The target was a flavin reductase family protein from Actinomycetes.

Target sequence: MTTLESSLHPIDPHRMRAVMAKVPTSVAVVAGDPDGRAALVIGSFVSVSLEPSLVGFFVDRSSTSWPKLRTADLLGISVLSSRQHSMCDKIGRKHEDRFDEAHWTKGPLGSPVLPGAVAHIECRIEQVSPAGDHELVLVRVIGLSEGETTDPLVFHDRGYAGLTAR

Starting nanobody, numbered sequentially along the chain: QVQLQESGGGLVQAGGSLRLSCAASGTTSNDYVMGWYRQAPGKQREWVAGISFDGITRYADFVKGRFTISRDNAKNTVFLQMNSLKPEDTAVYYCNRVDPVGYGGGAPWGKGTQVTVSS

A model of the two together, with the target as the first chain:
Amino acid sequence: MTTLESSLHPIDPHRMRAVMAKVPTSVAVVAGDPDGRAALVIGSFVSVSLEPSLVGFFVDRSSTSWPKLRTADLLGISVLSSRQHSMCDKIGRKHEDRFDEAHWTKGPLGSPVLPGAVAHIECRIEQVSPAGDHELVLVRVIGLSEGETTDPLVFHDRGYAGLTAR
Amino acid sequence: QVQLQESGGGLVQAGGSLRLSCAASGTTSNDYVMGWYRQAPGKQREWVAGISFDGITRYADFVKGRFTISRDNAKNTVFLQMNSLKPEDTAVYYCNRVDPVGYGGGAPWGKGTQVTVSS
């Protein structure tokens, strides 16, 4: 029997990206202090389970930040507000001042988070699983809080956007 | 909205002890984590210790072994036992459940409680 892969029509990666750009996503920053600060931007943050309390995200296997970040015993996730697009760019492009202490604070359990976010989650890695050219990271929530900022940062059509209340 | 009140500060000699309390009102659940922060004059506020709803504790390196955080969920109160105090522990101490920097860069911090350690 031919394998499933021999019967599949391959999708052009450029078309895949173009169509997926139409899907609006949240923007979050995952950070930790394993041996100095590490952080990465994610667009795939999702709620997974209420009992146990799990959230998830996907990390590109090519990420140069994830190998260090993965070793942290506690991770801080900042779900970004519409005001934080410049900090999102700074972290994503690895600007030299992205870890300047003026940009960061700590959540109640001591994980690094970005002030002004719509939500903060302090968590530990529960499971990491293969997902094609990415890894699925499931994290156990051990602390969470709402920020005072309510307008989330949205990524859509290769650009930043916000929400309009109805 | 949760309202937090810090108490238990004071003047103490180096080597002495104090116990801080953080009482919460307006909460409907014990799901929140709580952290202690401090701010000395002219310095940025810094994280000191934290406790989760199920008792997981964490401490900044500069206080490990000297401070102990605990909570009484029935009274919605979190405590910070501070032993072996040093002059560099002098600061206003704050507790908080939410992002310390709120919308537009402002945090809904309380008045805090002053701790002064004399040499």

All structures here, and every gain, loss or lack of change, were estimated by computation rather than measured.

The first candidate combined S52Y and R97L. The binder's Ser52, in CDR2, packed against target Leu109, while Arg97, in CDR3, made no lasting contact. The pair was predicted to be very harmful, and no reliable pose was found. A tyrosine ring may have been too large for the space beside Leu109, although the loss of the arginine could also have contributed.

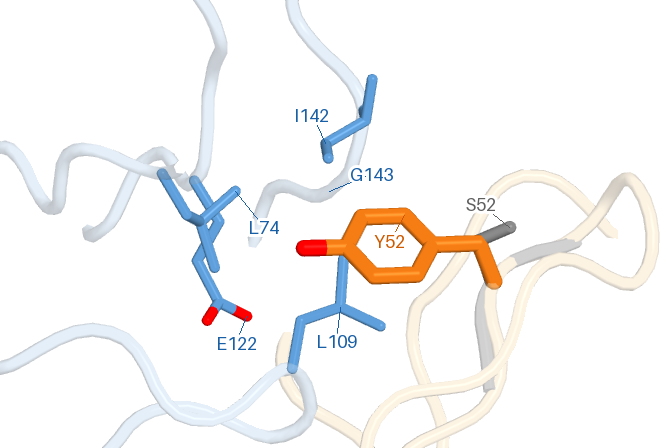
S52Y laid onto the earlier pose near target Leu74, Leu109 and Ile142, with the old side chain gray, the new one orange and target residues blue. The close-ups each come from a single predicted structure, whose polar contacts are dashed; a bond that most other predictions lack is treated as absent in the text.

The next candidate carried G35M in CDR1, where the glycine lightly touched target Pro108. This single mutation was predicted to be strongly harmful, leaving the nanobody without a dependable placement. Glycine has no side chain, and methionine probably filled space that the target's Pro108 loop needed.

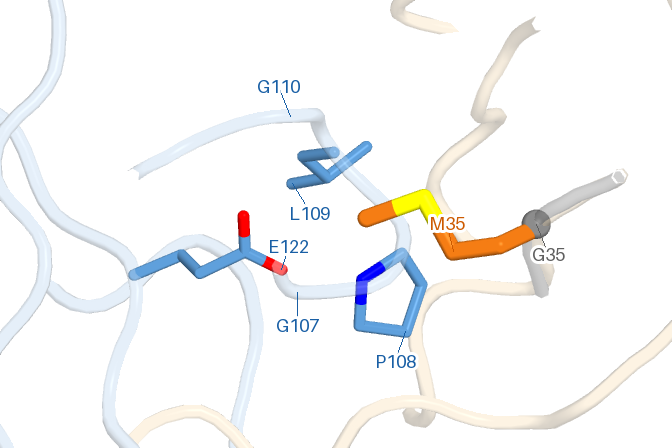
G35M laid onto the earlier pose near target Gly107, Pro108 and Leu109.

I56L altered a CDR2 residue that grazed target Leu109, Arg124 and Ile142. It was predicted to be helpful, and this candidate became the best design so far. Leu56 packed against Ile142, and the binder's Val98 gained packing on target Leu144. Leucine is the same size as isoleucine but branches farther from the backbone, which may have fitted this nonpolar spot better.

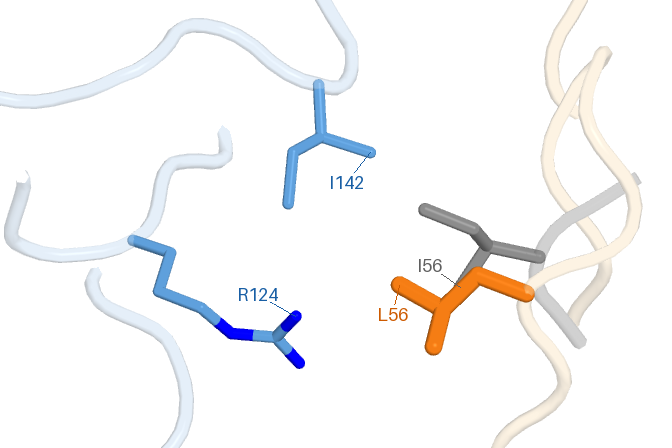
I56L with target Arg124 and Ile142.

With Leu56 in place, V33W replaced a CDR1 valine that rested on target Pro108 and Leu109. The predicted effect was very harmful, and the complex could no longer be modelled with confidence. Valine already supplied a nonpolar contact, and the much larger indole ring probably could not fit against the same loop.

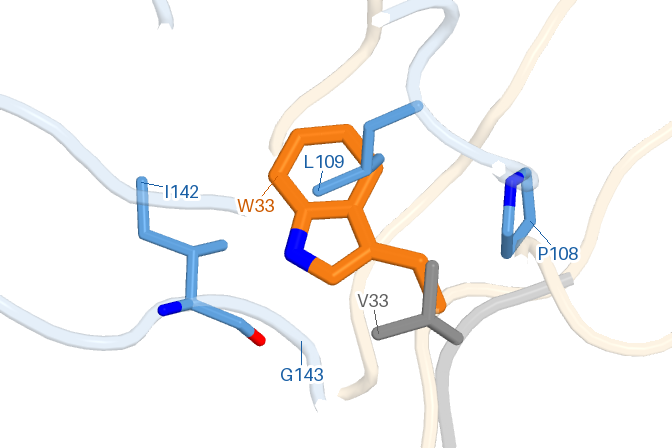
V33W laid onto the earlier pose near target Pro108, Leu109, Ile142 and Gly143.

R58H was then tested with G104Y. In CDR2, Arg58 formed a salt bridge with target Asp73, packed on Leu74 and hydrogen-bonded to the backbone of Leu109. The binder's Gly104, in CDR3, only brushed target Glu146. Together the mutations were predicted to be severely harmful, with no trustworthy pose. Histidine is shorter than arginine and mostly uncharged, so it was unlikely to preserve those interactions, but its effect could not be separated from the tyrosine's.

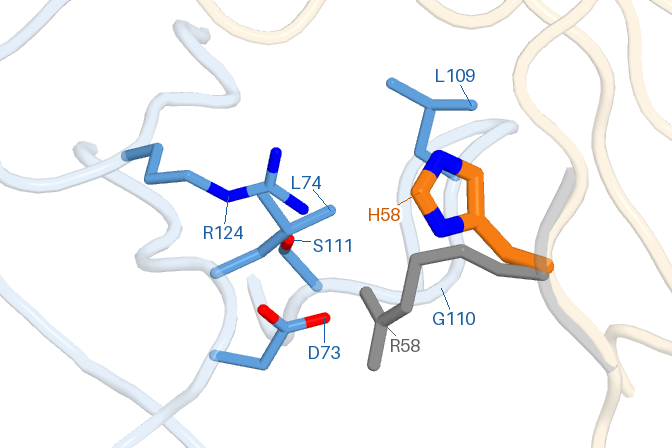
R58H laid onto the earlier pose near target Asp73, Leu74 and Leu109.

Another candidate paired G104N with G105E in CDR3. Both glycines lay lightly against target Glu146, and Gly105 also reached target Gly147 and Glu148. This combination was predicted to be harmful. Asn104 kept only a faint touch on Glu146, and Glu105 had no steady partner. A negative charge near two target glutamates may have been repelled, or the loop may have needed the flexibility of glycine.

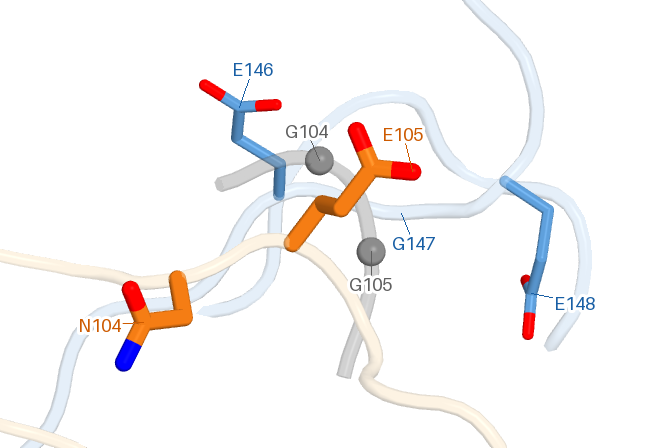
G104N and G105E with target Glu146, Gly147 and Glu148.

R58I and G102K changed the arginine that engaged target Asp73, Leu74 and Leu109, along with a CDR3 glycine that had no stable contact. The prediction was that they were harmful. Ile58 still packed on Leu74 but lost the salt bridge and hydrogen bond, and Lys102 found no partner. The pose shifted: the binder's Val33 and Leu56 gained packing on target Gly143 and Arg124, respectively, while Val98 lost Leu144. Nonpolar contact alone apparently did not replace the arginine's polar bonds, though the lysine may have played a part.

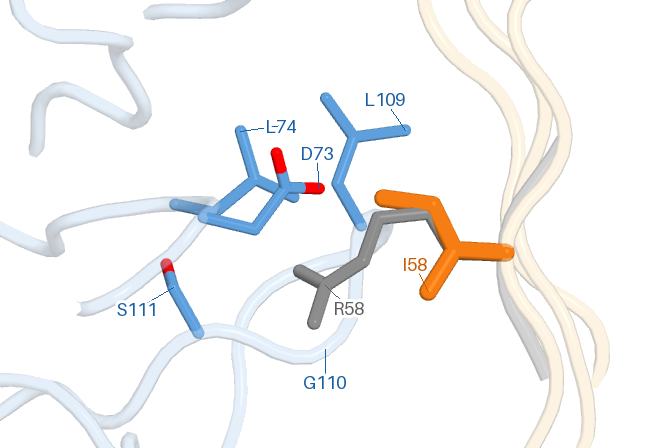
R58I with target Asp73, Leu74 and Leu109.

S52F was combined with G105L, replacing the serine on target Leu109 and the glycine that skimmed target Glu146 to Glu148. The candidate was predicted to be highly harmful and had no credible pose. As with tyrosine, a ring at position 52 may have crowded Leu109, while leucine may also have been ill suited to the acidic stretch.

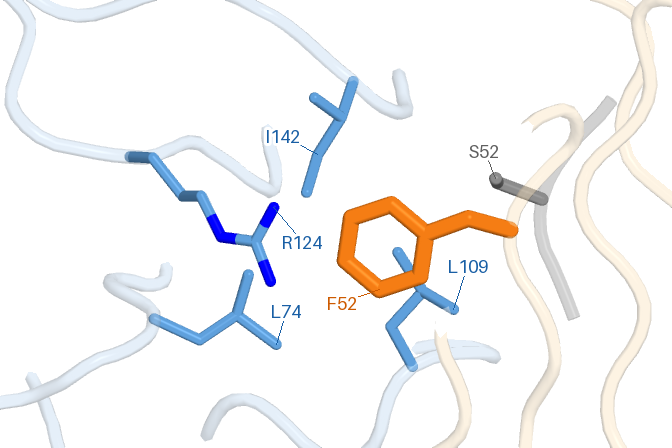
S52F with target Leu74, Leu109, Arg124 and Ile142.

S52M changed the same serine on Leu109, this time alongside D99S, at a CDR3 aspartate in slight contact with target Leu144. These mutations were predicted to be very harmful, and the nanobody's position became uncertain. Even a flexible side chain may have been too large at position 52. Tyrosine, phenylalanine and methionine all pointed to a tight space, although each came with a second mutation.

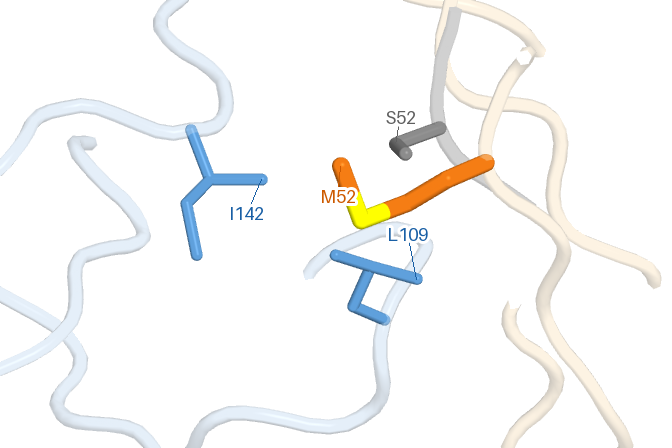
S52M with target Leu109 and Ile142.

In CDR3, G102I and G104T replaced one glycine with no steady contact and another that just reached target Glu146. The pair was predicted to be harmless but brought no gain, so it was not kept. Ile102 remained free of the target, and Thr104 touched Glu146 only faintly. Both positions seemed peripheral enough to accept these side chains, which suggested that glycine was not essential at either.

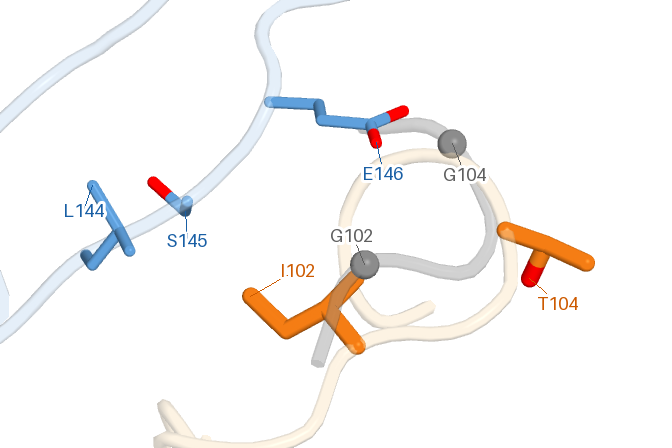
G102I and G104T with target Leu144, Ser145 and Glu146.

M34S in CDR1 was tested with I51S in CDR2. Met34 had marginal contact with target Pro108, as did Ile51 with Leu109. The two serines were predicted to be helpful and joined Leu56 in the best design so far. Ser34 still grazed Pro108, Ser51 grazed both Pro108 and Leu109, and Val98 lost its packing on target Leu144. These contacts did not explain the gain. Both positions usually face into a nanobody's core, so any effect may have been indirect.

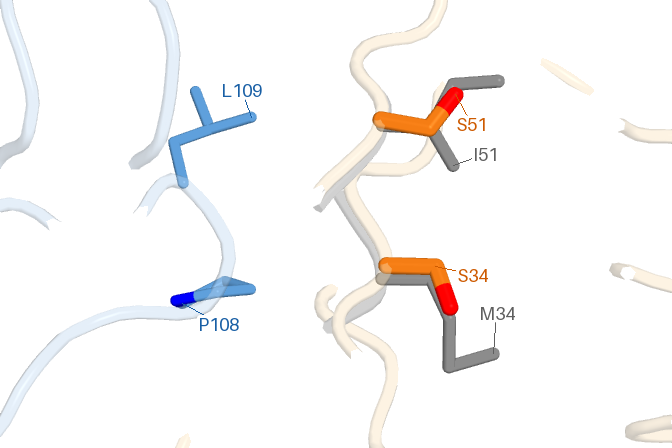
M34S and I51S with target Pro108 and Leu109.

On this background, G50S was paired with R58V. The binder's Gly50, in CDR2, lightly touched target Pro108 and Leu109, while Arg58 packed on Leu74 and bonded to the Leu109 backbone. A strongly harmful effect was predicted, and no convincing pose emerged. The valine side chain could not form that hydrogen bond, and even serine may have crowded the loop at position 50.

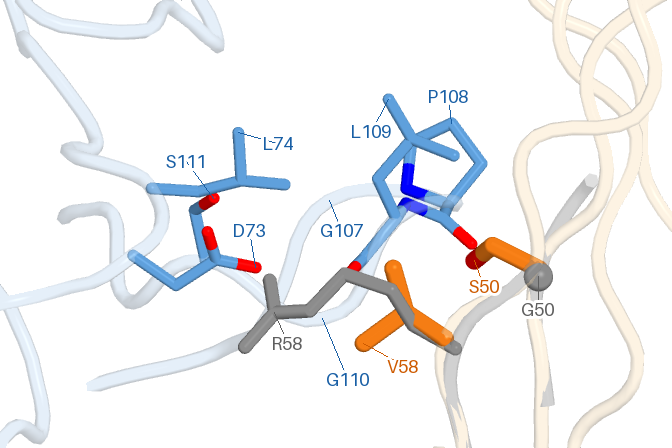
G50S and R58V laid onto the earlier pose near target Asp73, Leu74, Pro108 and Leu109.

G50Y and R58Q revisited the glycine beside target Pro108 and the arginine on Leu74 and Leu109. This candidate was predicted to be severely harmful, with no well-defined complex. Tyrosine probably demanded too much room. Glutamine can donate hydrogen bonds, but its shorter, neutral side chain may have been a poor substitute for arginine near target Asp73.

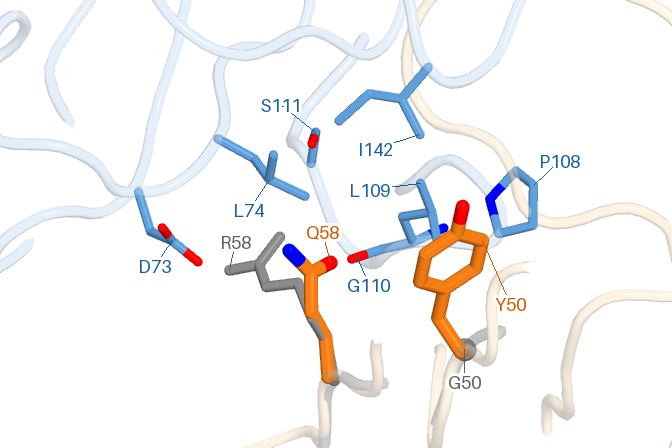
G50Y and R58Q laid onto the earlier pose near target Asp73, Leu74, Pro108 and Leu109.

G50N came with V98I, altering the same glycine next to Pro108 and Leu109 and a CDR3 valine that now packed on target Ser145. The mutations were predicted to be very harmful, and the binding mode could not be established. All three replacements of Gly50 were thus consistent with a lack of room for a side chain, although none was tested alone.

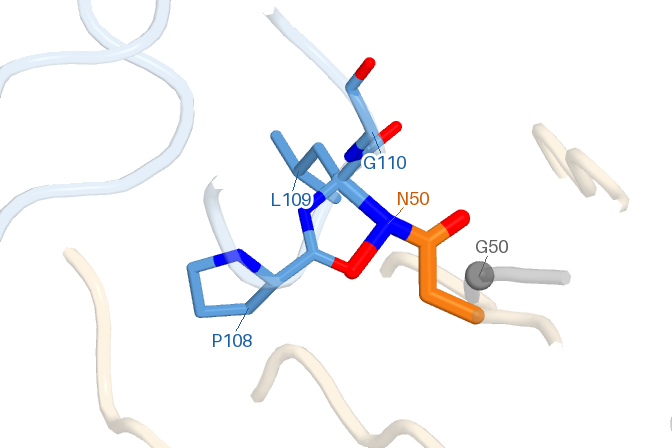
G50N with target Pro108, Leu109 and Gly110.

F53Y in CDR2 was combined with P100L in CDR3. Phe53 brushed target Ile142, and Pro100 had no persistent contact. The pair was predicted to be helpful and was carried into the best design so far. Tyr53 lightly touched target Val141 and Ile142, Leu100 reached Ile142, Gly143 and Leu144, and the binder's Val33 gained packing on Gly143. Broader coverage of this largely nonpolar strand may have accounted for the gain, which could not be assigned to either mutation.

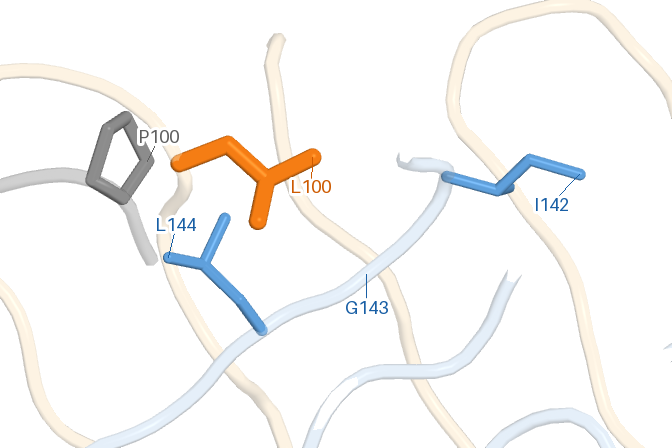
P100L with target Ile142, Gly143 and Leu144.

S34Y replaced the CDR1 serine that grazed target Pro108. It was predicted to be highly harmful. Tyr34 still made only slight contact with Pro108, and although Val98 gained packing on that proline, Val33 lost target Gly143. These small changes did not fully explain the size of the loss. A ring may have disturbed the nanobody's own packing where methionine and serine had been accommodated.

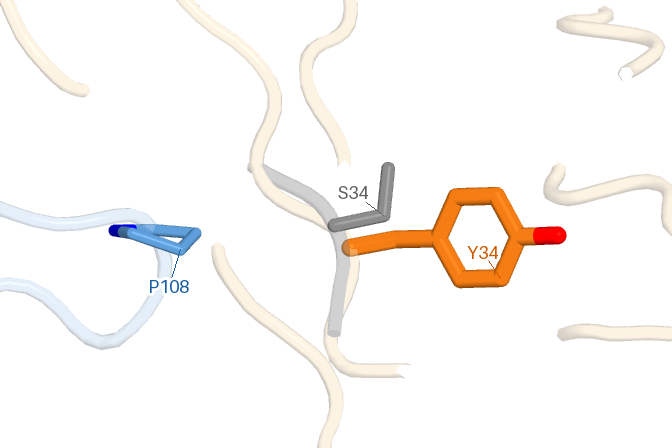
S34Y with target Pro108.

The best design overall carried M34S, I51S, F53Y, I56L and P100L. It was predicted to be far better than the starting nanobody, and its interface was modelled with confidence.

Final sequence: QVQLQESGGGLVQAGGSLRLSCAASGTTSNDYVSGWYRQAPGKQREWVAGSSYDGLTRYADFVKGRFTISRDNAKNTVFLQMNSLKPEDTAVYYCNRVDLVGYGGGAPWGKGTQVTVSS

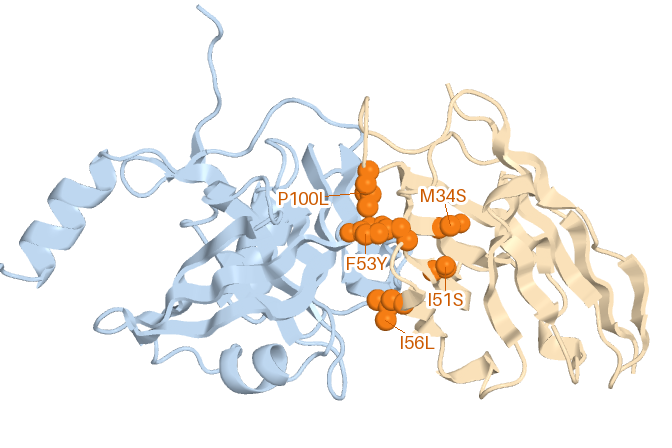
The final complex, with the target pale blue, the binder pale orange and side chains that differ from the start shown as orange spheres.

Overall, the predictions favored a close fit around target residues Lys106 to Gly110. The binder's Val33, Trp47, Ser52 and Asn96 packed on this segment, chiefly at Pro108 and Leu109. Framework residues Tyr37 and Trp47 hydrogen-bonded to its backbone, and Gln44 to that of target Glu101, although these three were never varied. Arginine was preferred at position 58, where its length and charge allowed packing on target Leu74, a bond to the Leu109 backbone and, in some models including the final one, a salt bridge with Asp73. Along target Val141 to Ser145, the favored design offered Leu56, Val98 and the jointly introduced Tyr53 and Leu100, mostly nonpolar groups suited to that strand. The predictions supported keeping glycine at binder positions 35 and 50, valine at 33, and serine at 52 and at the pair 34 and 51. They argued against added bulk facing the Pro108 loop, a tyrosine at position 34, loss of Arg58 and, less certainly, negative charge near target Glu146 and Glu148.